# Designing a minibinder against a DUF4279 domain-containing protein

The target was a DUF4279 domain-containing protein from Pseudomonadota.

Target sequence: MGVLEHSQATLRIFGDDLIPEDVSNLLGAKPTKSKKKGDKEVGKTSGKVRIAKTGSWHLHAEKREPEDLNAQIEEILSQLTNDLTIWEGLCQSYKVDMFCGLFMGNWNDGLSLSPEIMLALGQRRIVLSLDIYSRPDD

Starting binder: GLRERLKRLKKAFKNFLKFLKEDFGDEDDIVQSDENIEANIEALLALLADYDENDPEVEFYRTAAKRYLAMLEALDEEERRERRRRRRRR

Backbone model:
Amino acid sequence: MGVLEHSQATLRIFGDDLIPEDVSNLLGAKPTKSKKKGDKEVGKTSGKVRIAKTGSWHLHAEKREPEDLNAQIEEILSQLTNDLTIWEGLCQSYKVDMFCGLFMGNWNDGLSLSPEIMLALGQRRIVLSLDIYSRPDD
Amino acid sequence: GLRERLKRLKKAFKNFLKFLKEDFGDEDDIVQSDENIEANIEALLALLADYDENDPEVEFYRTAAKRYLAMLEALDEEERRERRRRRRRR
């Protein structure tokens, strides 16, 4: 079982009525990226105006090369509240996942999630979303 | 066969666009044709050029789009080889 070339992990929270500052105050950390529904964005190359169709709050871990998804999830969760009542409220109000990009470098790669990471995600009701890509051919 | 592999690639890319829709919310800029996946991948790359290249999520989507494009090119190459083999048999 080979080691994945690299991994990415982002905690993502979405909701039409999401106010980024309120989520930051509840979780105790600043996001790496956030939007409020209706926010105006202008495309830097095309000049096209796009209006945010929902609110979002993202916290991105640093990329790990080679893969270390356990460390990335720990990096994210260690910045955030351990109060499970807050997490329950967020997951009832918003869509919440840990979105993980996994890039293979070999014909056969794998990873293991620790019991501690699995318990932490489960206790917070965070969906683990895995998007896995095969190695690039030559 | 090649038709089934192309079907799976199209479905995988359509599912990938659902994740992109949540982040960018403008799939109309990407979906050009159900029949021409290459045009859809190229539209995604053009959309991503409007965003900060240093944003880790933009980098992820660009890398993913390139992986889809590479797989499509591999299938097209395999199809061309198969057509040449059939012509030689005739």
């Amino acid at each position: 079982m080979g080691v994945l070339e690299h991994s990415q992990a982002t905690l993502r929270i979405f909701g039409d009525d999401l106010i980024p500052e309120d989520v930051s105050n509840l979780l105790g950390a600043k996001p790496t990226k956030s939007k409020k529904k209706g926010d105006k964005e202008v495309g830097k190359t095309s000049g096209k105006v796009r209006i945010a169709k929902t609110g979002s709050w993202h916290l991105h871990a640093e990329k790990r090369e080679p893969e270390d998804l356990n460390a990335q999830i720990e990096e994210i969760l260690s910045q955030l509240t351990n109060d499970l009542t807050i997490w329950e409220g967020l997951c009832q109000s918003y869509k919440v996942d840990m979105f993980c990009g996994l890039f293979m470098g070999n014909w056969n790669d794998g990873l293991s999630l620790s019991p501690e990471i699995m318990l932490a995600l489960g206790q917070r009701r965070i969906v683990l979303s895995l998007d896995i890509y095969s190695r690039p051919d030559d | 066969g090649l038709r089934e592999r192309l079907k799976r690639l199209k479905k995988a890319f359509k599912n990938f666009l659902k994740f992109l829709k949540e982040d960018f919310g403008d799939e109309d800029d990407i979906v050009q044709s159900d029949e021409n996946i290459e045009a859809n991948i190229e539209a995604l790359l053009a959309l991503l050029a409007d965003y900060d290249e240093n944003d880790p999520e933009v980098e992820f989507y660009r890398t993913a789009a390139k992986r889809y494009l590479a797989m499509l090119e591999a299938l097209d190459e395999e199809e061309r080889r198969e057509r040449r083999r059939r012509r030689r048999r005739r």

Every structure and binding outcome described here came from computation rather than experiment.

## Round 1: F19S and Y51F

For F19S with Y51F, the predicted change in binding was a decrease. Binder F19, in helix 1, had rested against target F99, whereas serine made no lasting contact. Loop residue 51 only grazed the target in either form, so the lost aromatic packing seemed the likelier cause. The starting design remained the baseline.

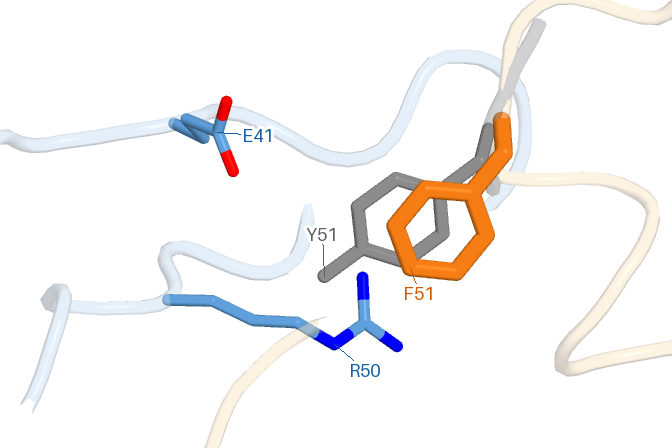
Y51F near target E41 and R50, with the old side chain gray, the new one orange and target residues blue. In every panel, a dashed line is a polar contact in that particular model; the text follows the consensus of the predictions, so the two can differ.

## Round 2: L9A and P56A

The computed effect of L9A with P56A was unfavorable. Position 9 in helix 1 had no stable target contact either way, and alanine at 56, in helix 3, leaned on target H60 as proline had. These contacts did not explain the decline, although binder F60 and R67 lost some packing elsewhere.

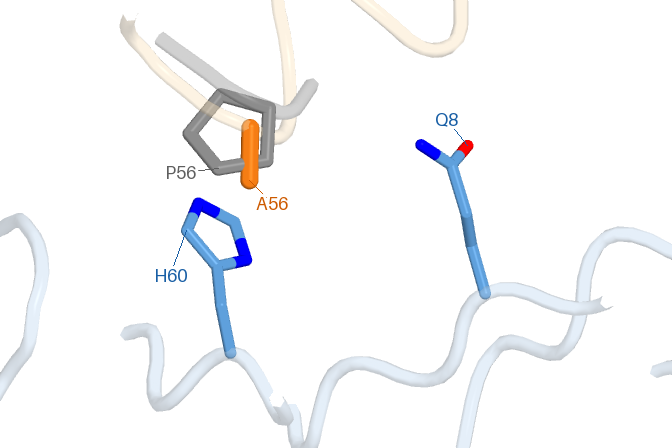
P56A with target Q8 and H60.

## Round 3: D29M and F60Y

Next, D29M and F60Y were examined. Predicted binding was greatly diminished, and no reliable pose emerged. Binder loop residue D29 had formed salt bridges with target K48 and R50, which methionine cannot do. Binder F60, in helix 3, had lain across the target's strands at F99, G101 and F103, where an added hydroxyl might fit poorly. Either mutation could have been responsible.

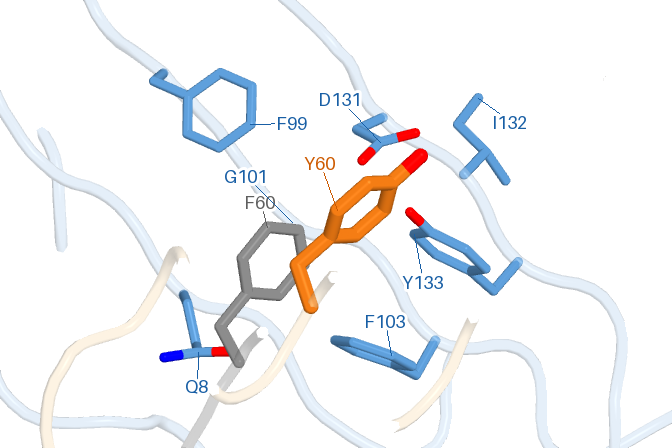
F60Y laid onto the earlier pose, with target residues including F99, G101 and F103.

## Round 4: A49V and D50T

With A49V and D50T in place, the modelled binder fell far below the baseline and had no dependable pose. At the end of helix 2, the backbone of A49 had hydrogen-bonded to target T45. Binder D50 had hydrogen-bonded along the target's K44–S46 loop and paired with target R50. Threonine lacks that charge, and two β-branched residues may also have strained the helix end.

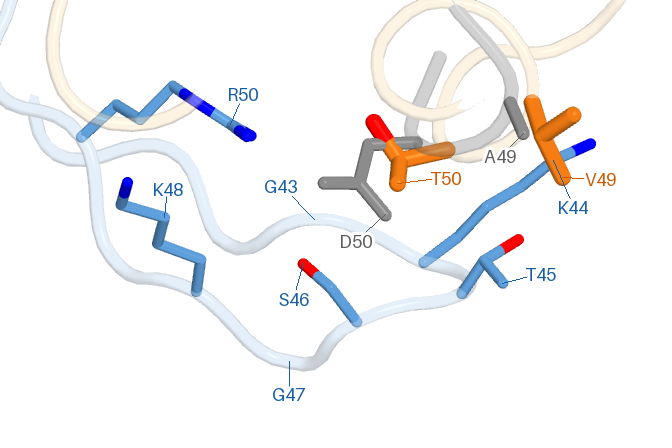
A49V and D50T laid onto the earlier pose, beside target G43 through K48 and R50.

## Round 5: E53D and P56A

The binder bearing E53D and P56A was predicted to perform like the baseline, which was retained. Loop residue 53 stayed acidic and still only brushed target K44, while A56 kept the contact with target H60. Proline thus appeared dispensable, casting suspicion on L9A in round 2.

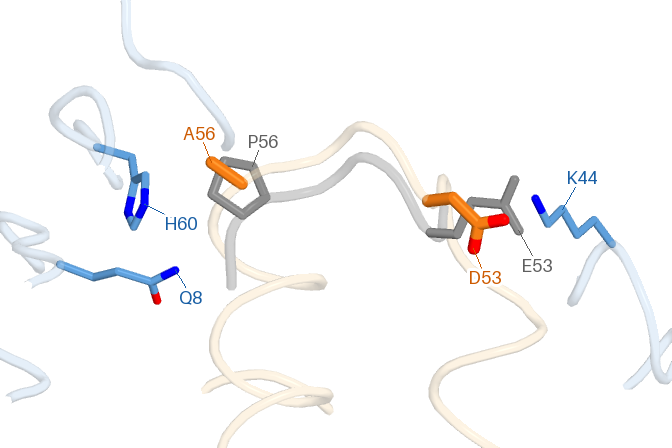
E53D and P56A with target Q8, K44 and H60.

## Round 6: F16V and D50W

When the binder took on F16V and D50W, its predicted engagement was severely impaired, leaving no trustworthy pose. F16, in helix 1, had only skimmed target D131 and Y133. The loss of D50 was the more plausible cause, since bulky tryptophan could not reproduce its hydrogen bonds and salt bridge at the target loop.

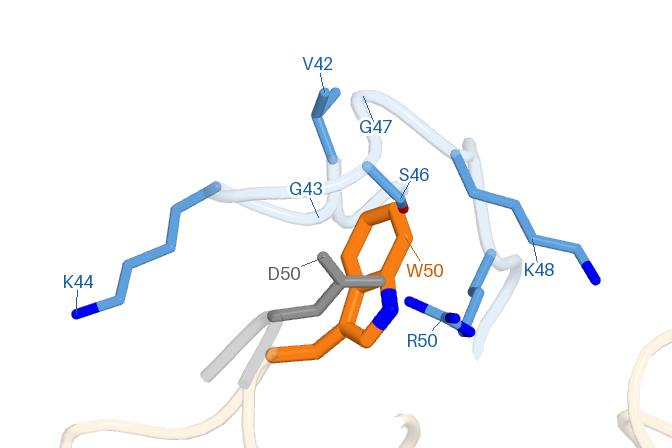
D50W laid onto the earlier pose, with target residues including K44, S46 and R50.

## Round 7: E22Q and D50Y

For E22Q with D50Y, the computed change was a large decrease, and the binder could not be placed with confidence. E22, in helix 1, had formed salt bridges with target R12 and K95. Both mutations removed a negative charge facing basic target residues, so their contributions could not be separated.

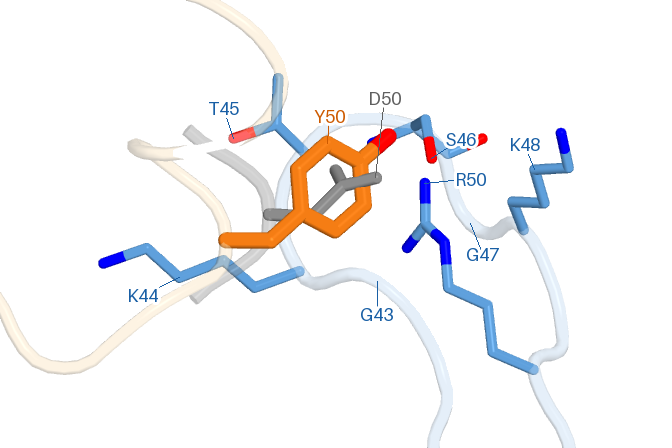
D50Y laid onto the earlier pose, beside target G43 through K48 and R50.

## Round 8: D26F and D50F

The predicted effect of D26F with D50F was strongly unfavorable, again without a credible pose. Binder loop residue D26 had made only glancing contact with target K53. D50 replacements had now fared badly with different partners, suggesting that the target loop needed a small, charged hydrogen-bond acceptor.

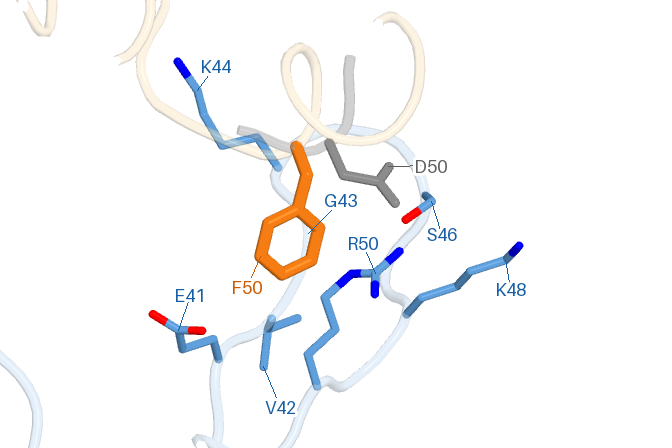
D50F with target residues including K44, S46 and R50.

## Round 9: F16Y and Y61M

Here F16Y and Y61M were examined. Modelled binding was diminished. Binder F16 had lightly touched target D131 and Y133, and Y61, in helix 3, had done likewise at target R12 and F99. Neither replacement held a contact, and the pose shifted. The original rings may have helped seat the helices.

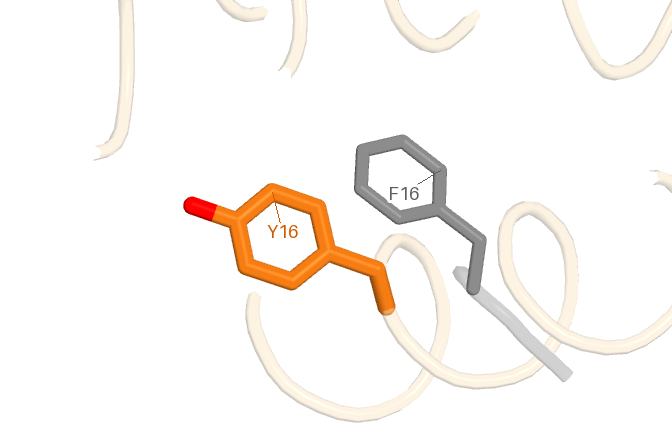
F16Y with the old binder laid onto the new pose and no target residue close enough to draw.

## Round 10: Y51K and R67N

With Y51K and R67N in place, the binder was predicted to underperform the baseline. Binder K51 gained a salt bridge to target E41 but approached the like-charged target K35. R67, in helix 3, had paired with target E5, hydrogen-bonded to the S134 backbone and covered F103, Y133 and P136. The shorter asparagine kept only P136. Repulsion, lost coverage or both could have contributed.

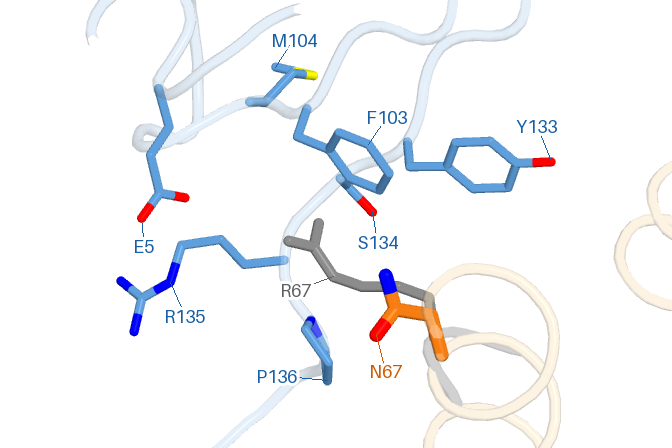
R67N with target residues including E5, F103, Y133 and P136.

## Round 11: D52W and E53W

The binder bearing D52W and E53W greatly underperformed the baseline in the prediction and found no convincing pose. Both loop residues had merely grazed target K44, so direct contacts explained little. Large rings may have distorted the loop, or its negative charge may have suited the basic surface nearby.

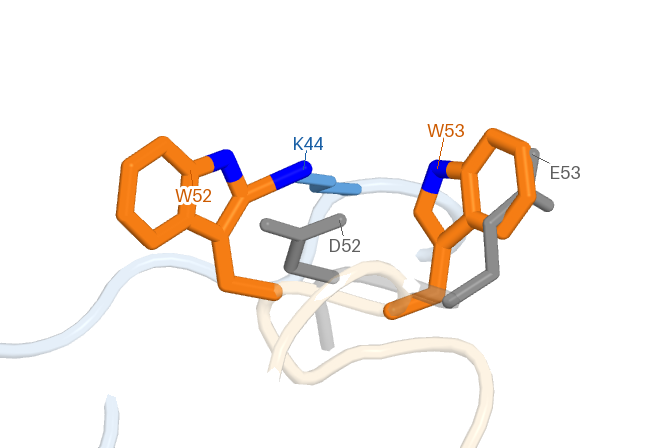
D52W and E53W with target K44.

## Round 12: D23V and M71Y

When the binder took on D23V and M71Y, its predicted engagement was enhanced. In helix 1, V23 gave up aspartate's salt bridge to target R12 and instead nestled against target F14 and H58, keeping the backbone hydrogen bond to K35. Position 71, in helix 3, had no stable contact either way. Nonpolar packing by valine was therefore the likelier, though unisolated, cause. Both mutations entered the baseline.

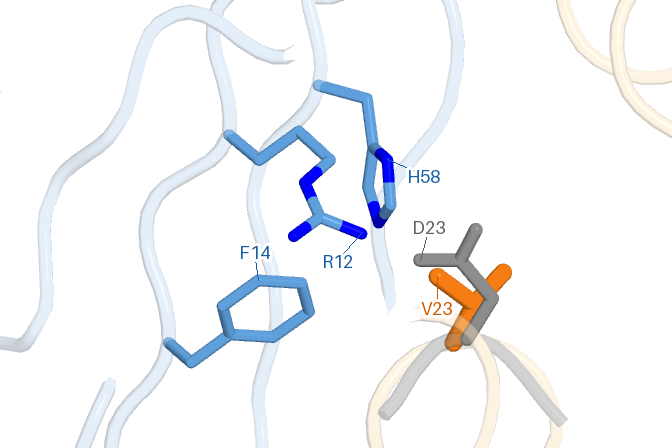
D23V with target R12, F14 and H58.

## Round 13: F16L and F24M

For F16L with F24M, the predicted change was a decrease. In the new baseline, binder F16 lay against target F99. Leucine lost that contact, as did binder Y61, while position 24 in helix 1 remained marginal to target K35. An aromatic cluster around F99 had probably loosened.

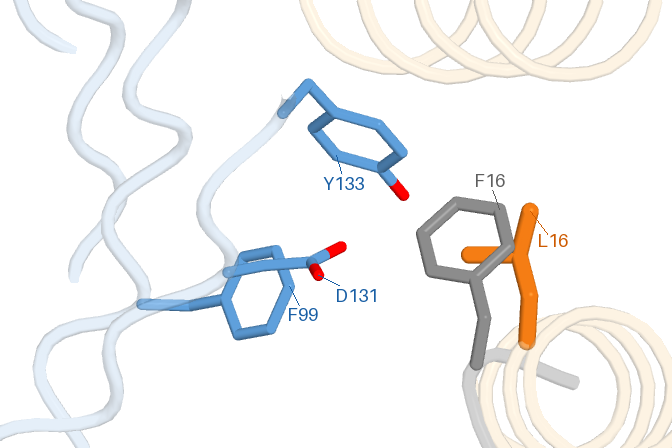
F16L with target F99, D131 and Y133.

## Round 14: P56A and R67M

The computed effect of P56A with R67M was favorable. Binder A56 still met target H60. M67 gave up arginine's polar bonds but, unlike asparagine, still covered target F103, Y133 and P136, and binder A70 and Y71 now also reached P136. Because P56A had seemed neutral in round 5, methionine's long nonpolar side chain probably mattered more. Both mutations joined the baseline.

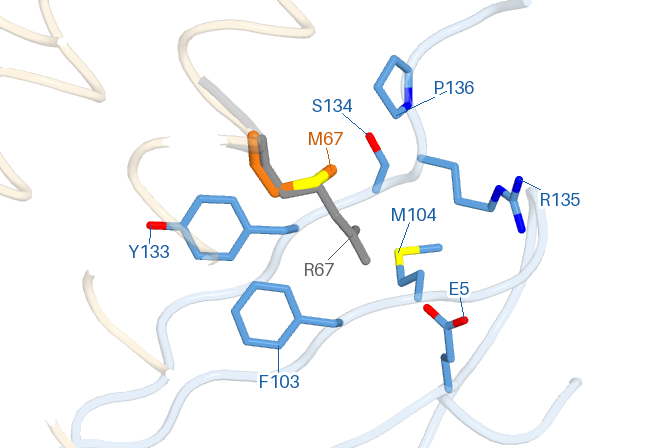
R67M with target residues including E5, F103, Y133 and P136.

## Round 15: D29E and T63E

Next, D29E and T63E were examined. Predicted binding was essentially unaffected, and the baseline stood. Binder E29 added a salt bridge to target R50. In helix 3, E63 kept threonine's packing on target F103 and added polar bonds to target H6, Q8 and K63. The lost salt bridge between binder E57 and target K33, or the cost of stripping water from charges, may have offset these gains.

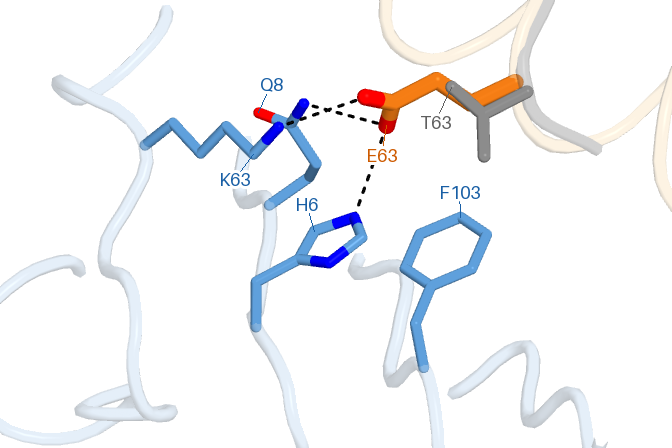
T63E with target H6, Q8, K63 and F103.

## Round 16: N15H and L47F

With N15H and L47F in place, the modelled binder fell far short of the baseline. Position 15, in helix 1, had no lasting target contact, and F47, in helix 2, rested on target R50 as leucine had. Elsewhere, binder F16 and F19 lost packing on target F99 and S129, respectively, hinting at an indirect disturbance of helix 1.

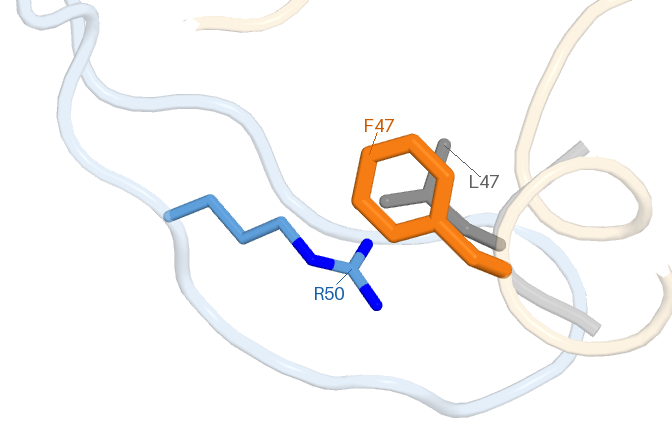
L47F with target R50.

## Round 17: N15H and Y61H

The binder bearing N15H and Y61H was predicted to underperform the baseline by a wide margin. Binder H61 still touched target F99, though with a smaller, more polar ring. The same F16 and F19 contacts disappeared as in round 16, implicating the shared N15H without proving it responsible.

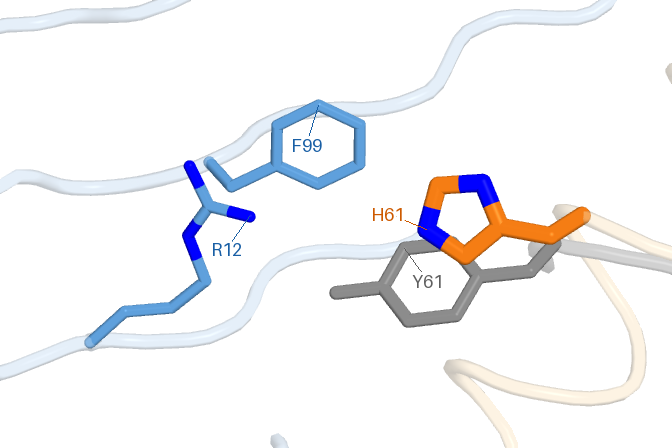
Y61H with target R12 and F99.

## What the target favored

The best design, from round 14, carried D23V, P56A, R67M and M71Y. Its modelled interface was confident, and its predicted binding far surpassed that of the starting design.

Final binder: GLRERLKRLKKAFKNFLKFLKEVFGDEDDIVQSDENIEANIEALLALLADYDENDAEVEFYRTAAKMYLAYLEALDEEERRERRRRRRRR

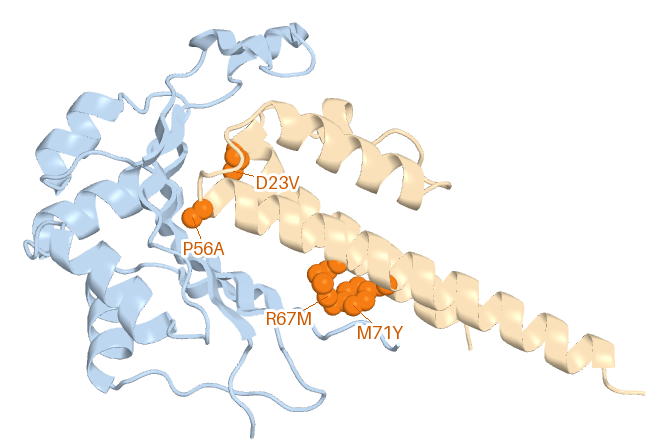
The final complex, with the target pale blue, the binder pale orange and side chains differing from the start as orange spheres.

The predictions favored aromatic binder residues F16, F19, F60 and Y61 around target F99, and a compact nonpolar residue at 23 against target F14 and H58. They also favored a long nonpolar side chain at 67 over target F103, Y133 and P136, with Y71 alongside. Position 56 accepted alanine or proline.

Acidic residues complemented the target's basic ones. Binder D50 appeared central, gripping the target's T45–S46 loop and R50, while binder E22, D29, D55 with E57, and E59 paired with target K95, K48, K33 and K63, respectively.

Although mutations were always tested in pairs, the predictions argued against replacing D50, shrinking the aromatic cluster, putting tryptophans at 52 and 53, or introducing histidine at 15. Extra polar contacts did not by themselves ensure better predicted binding.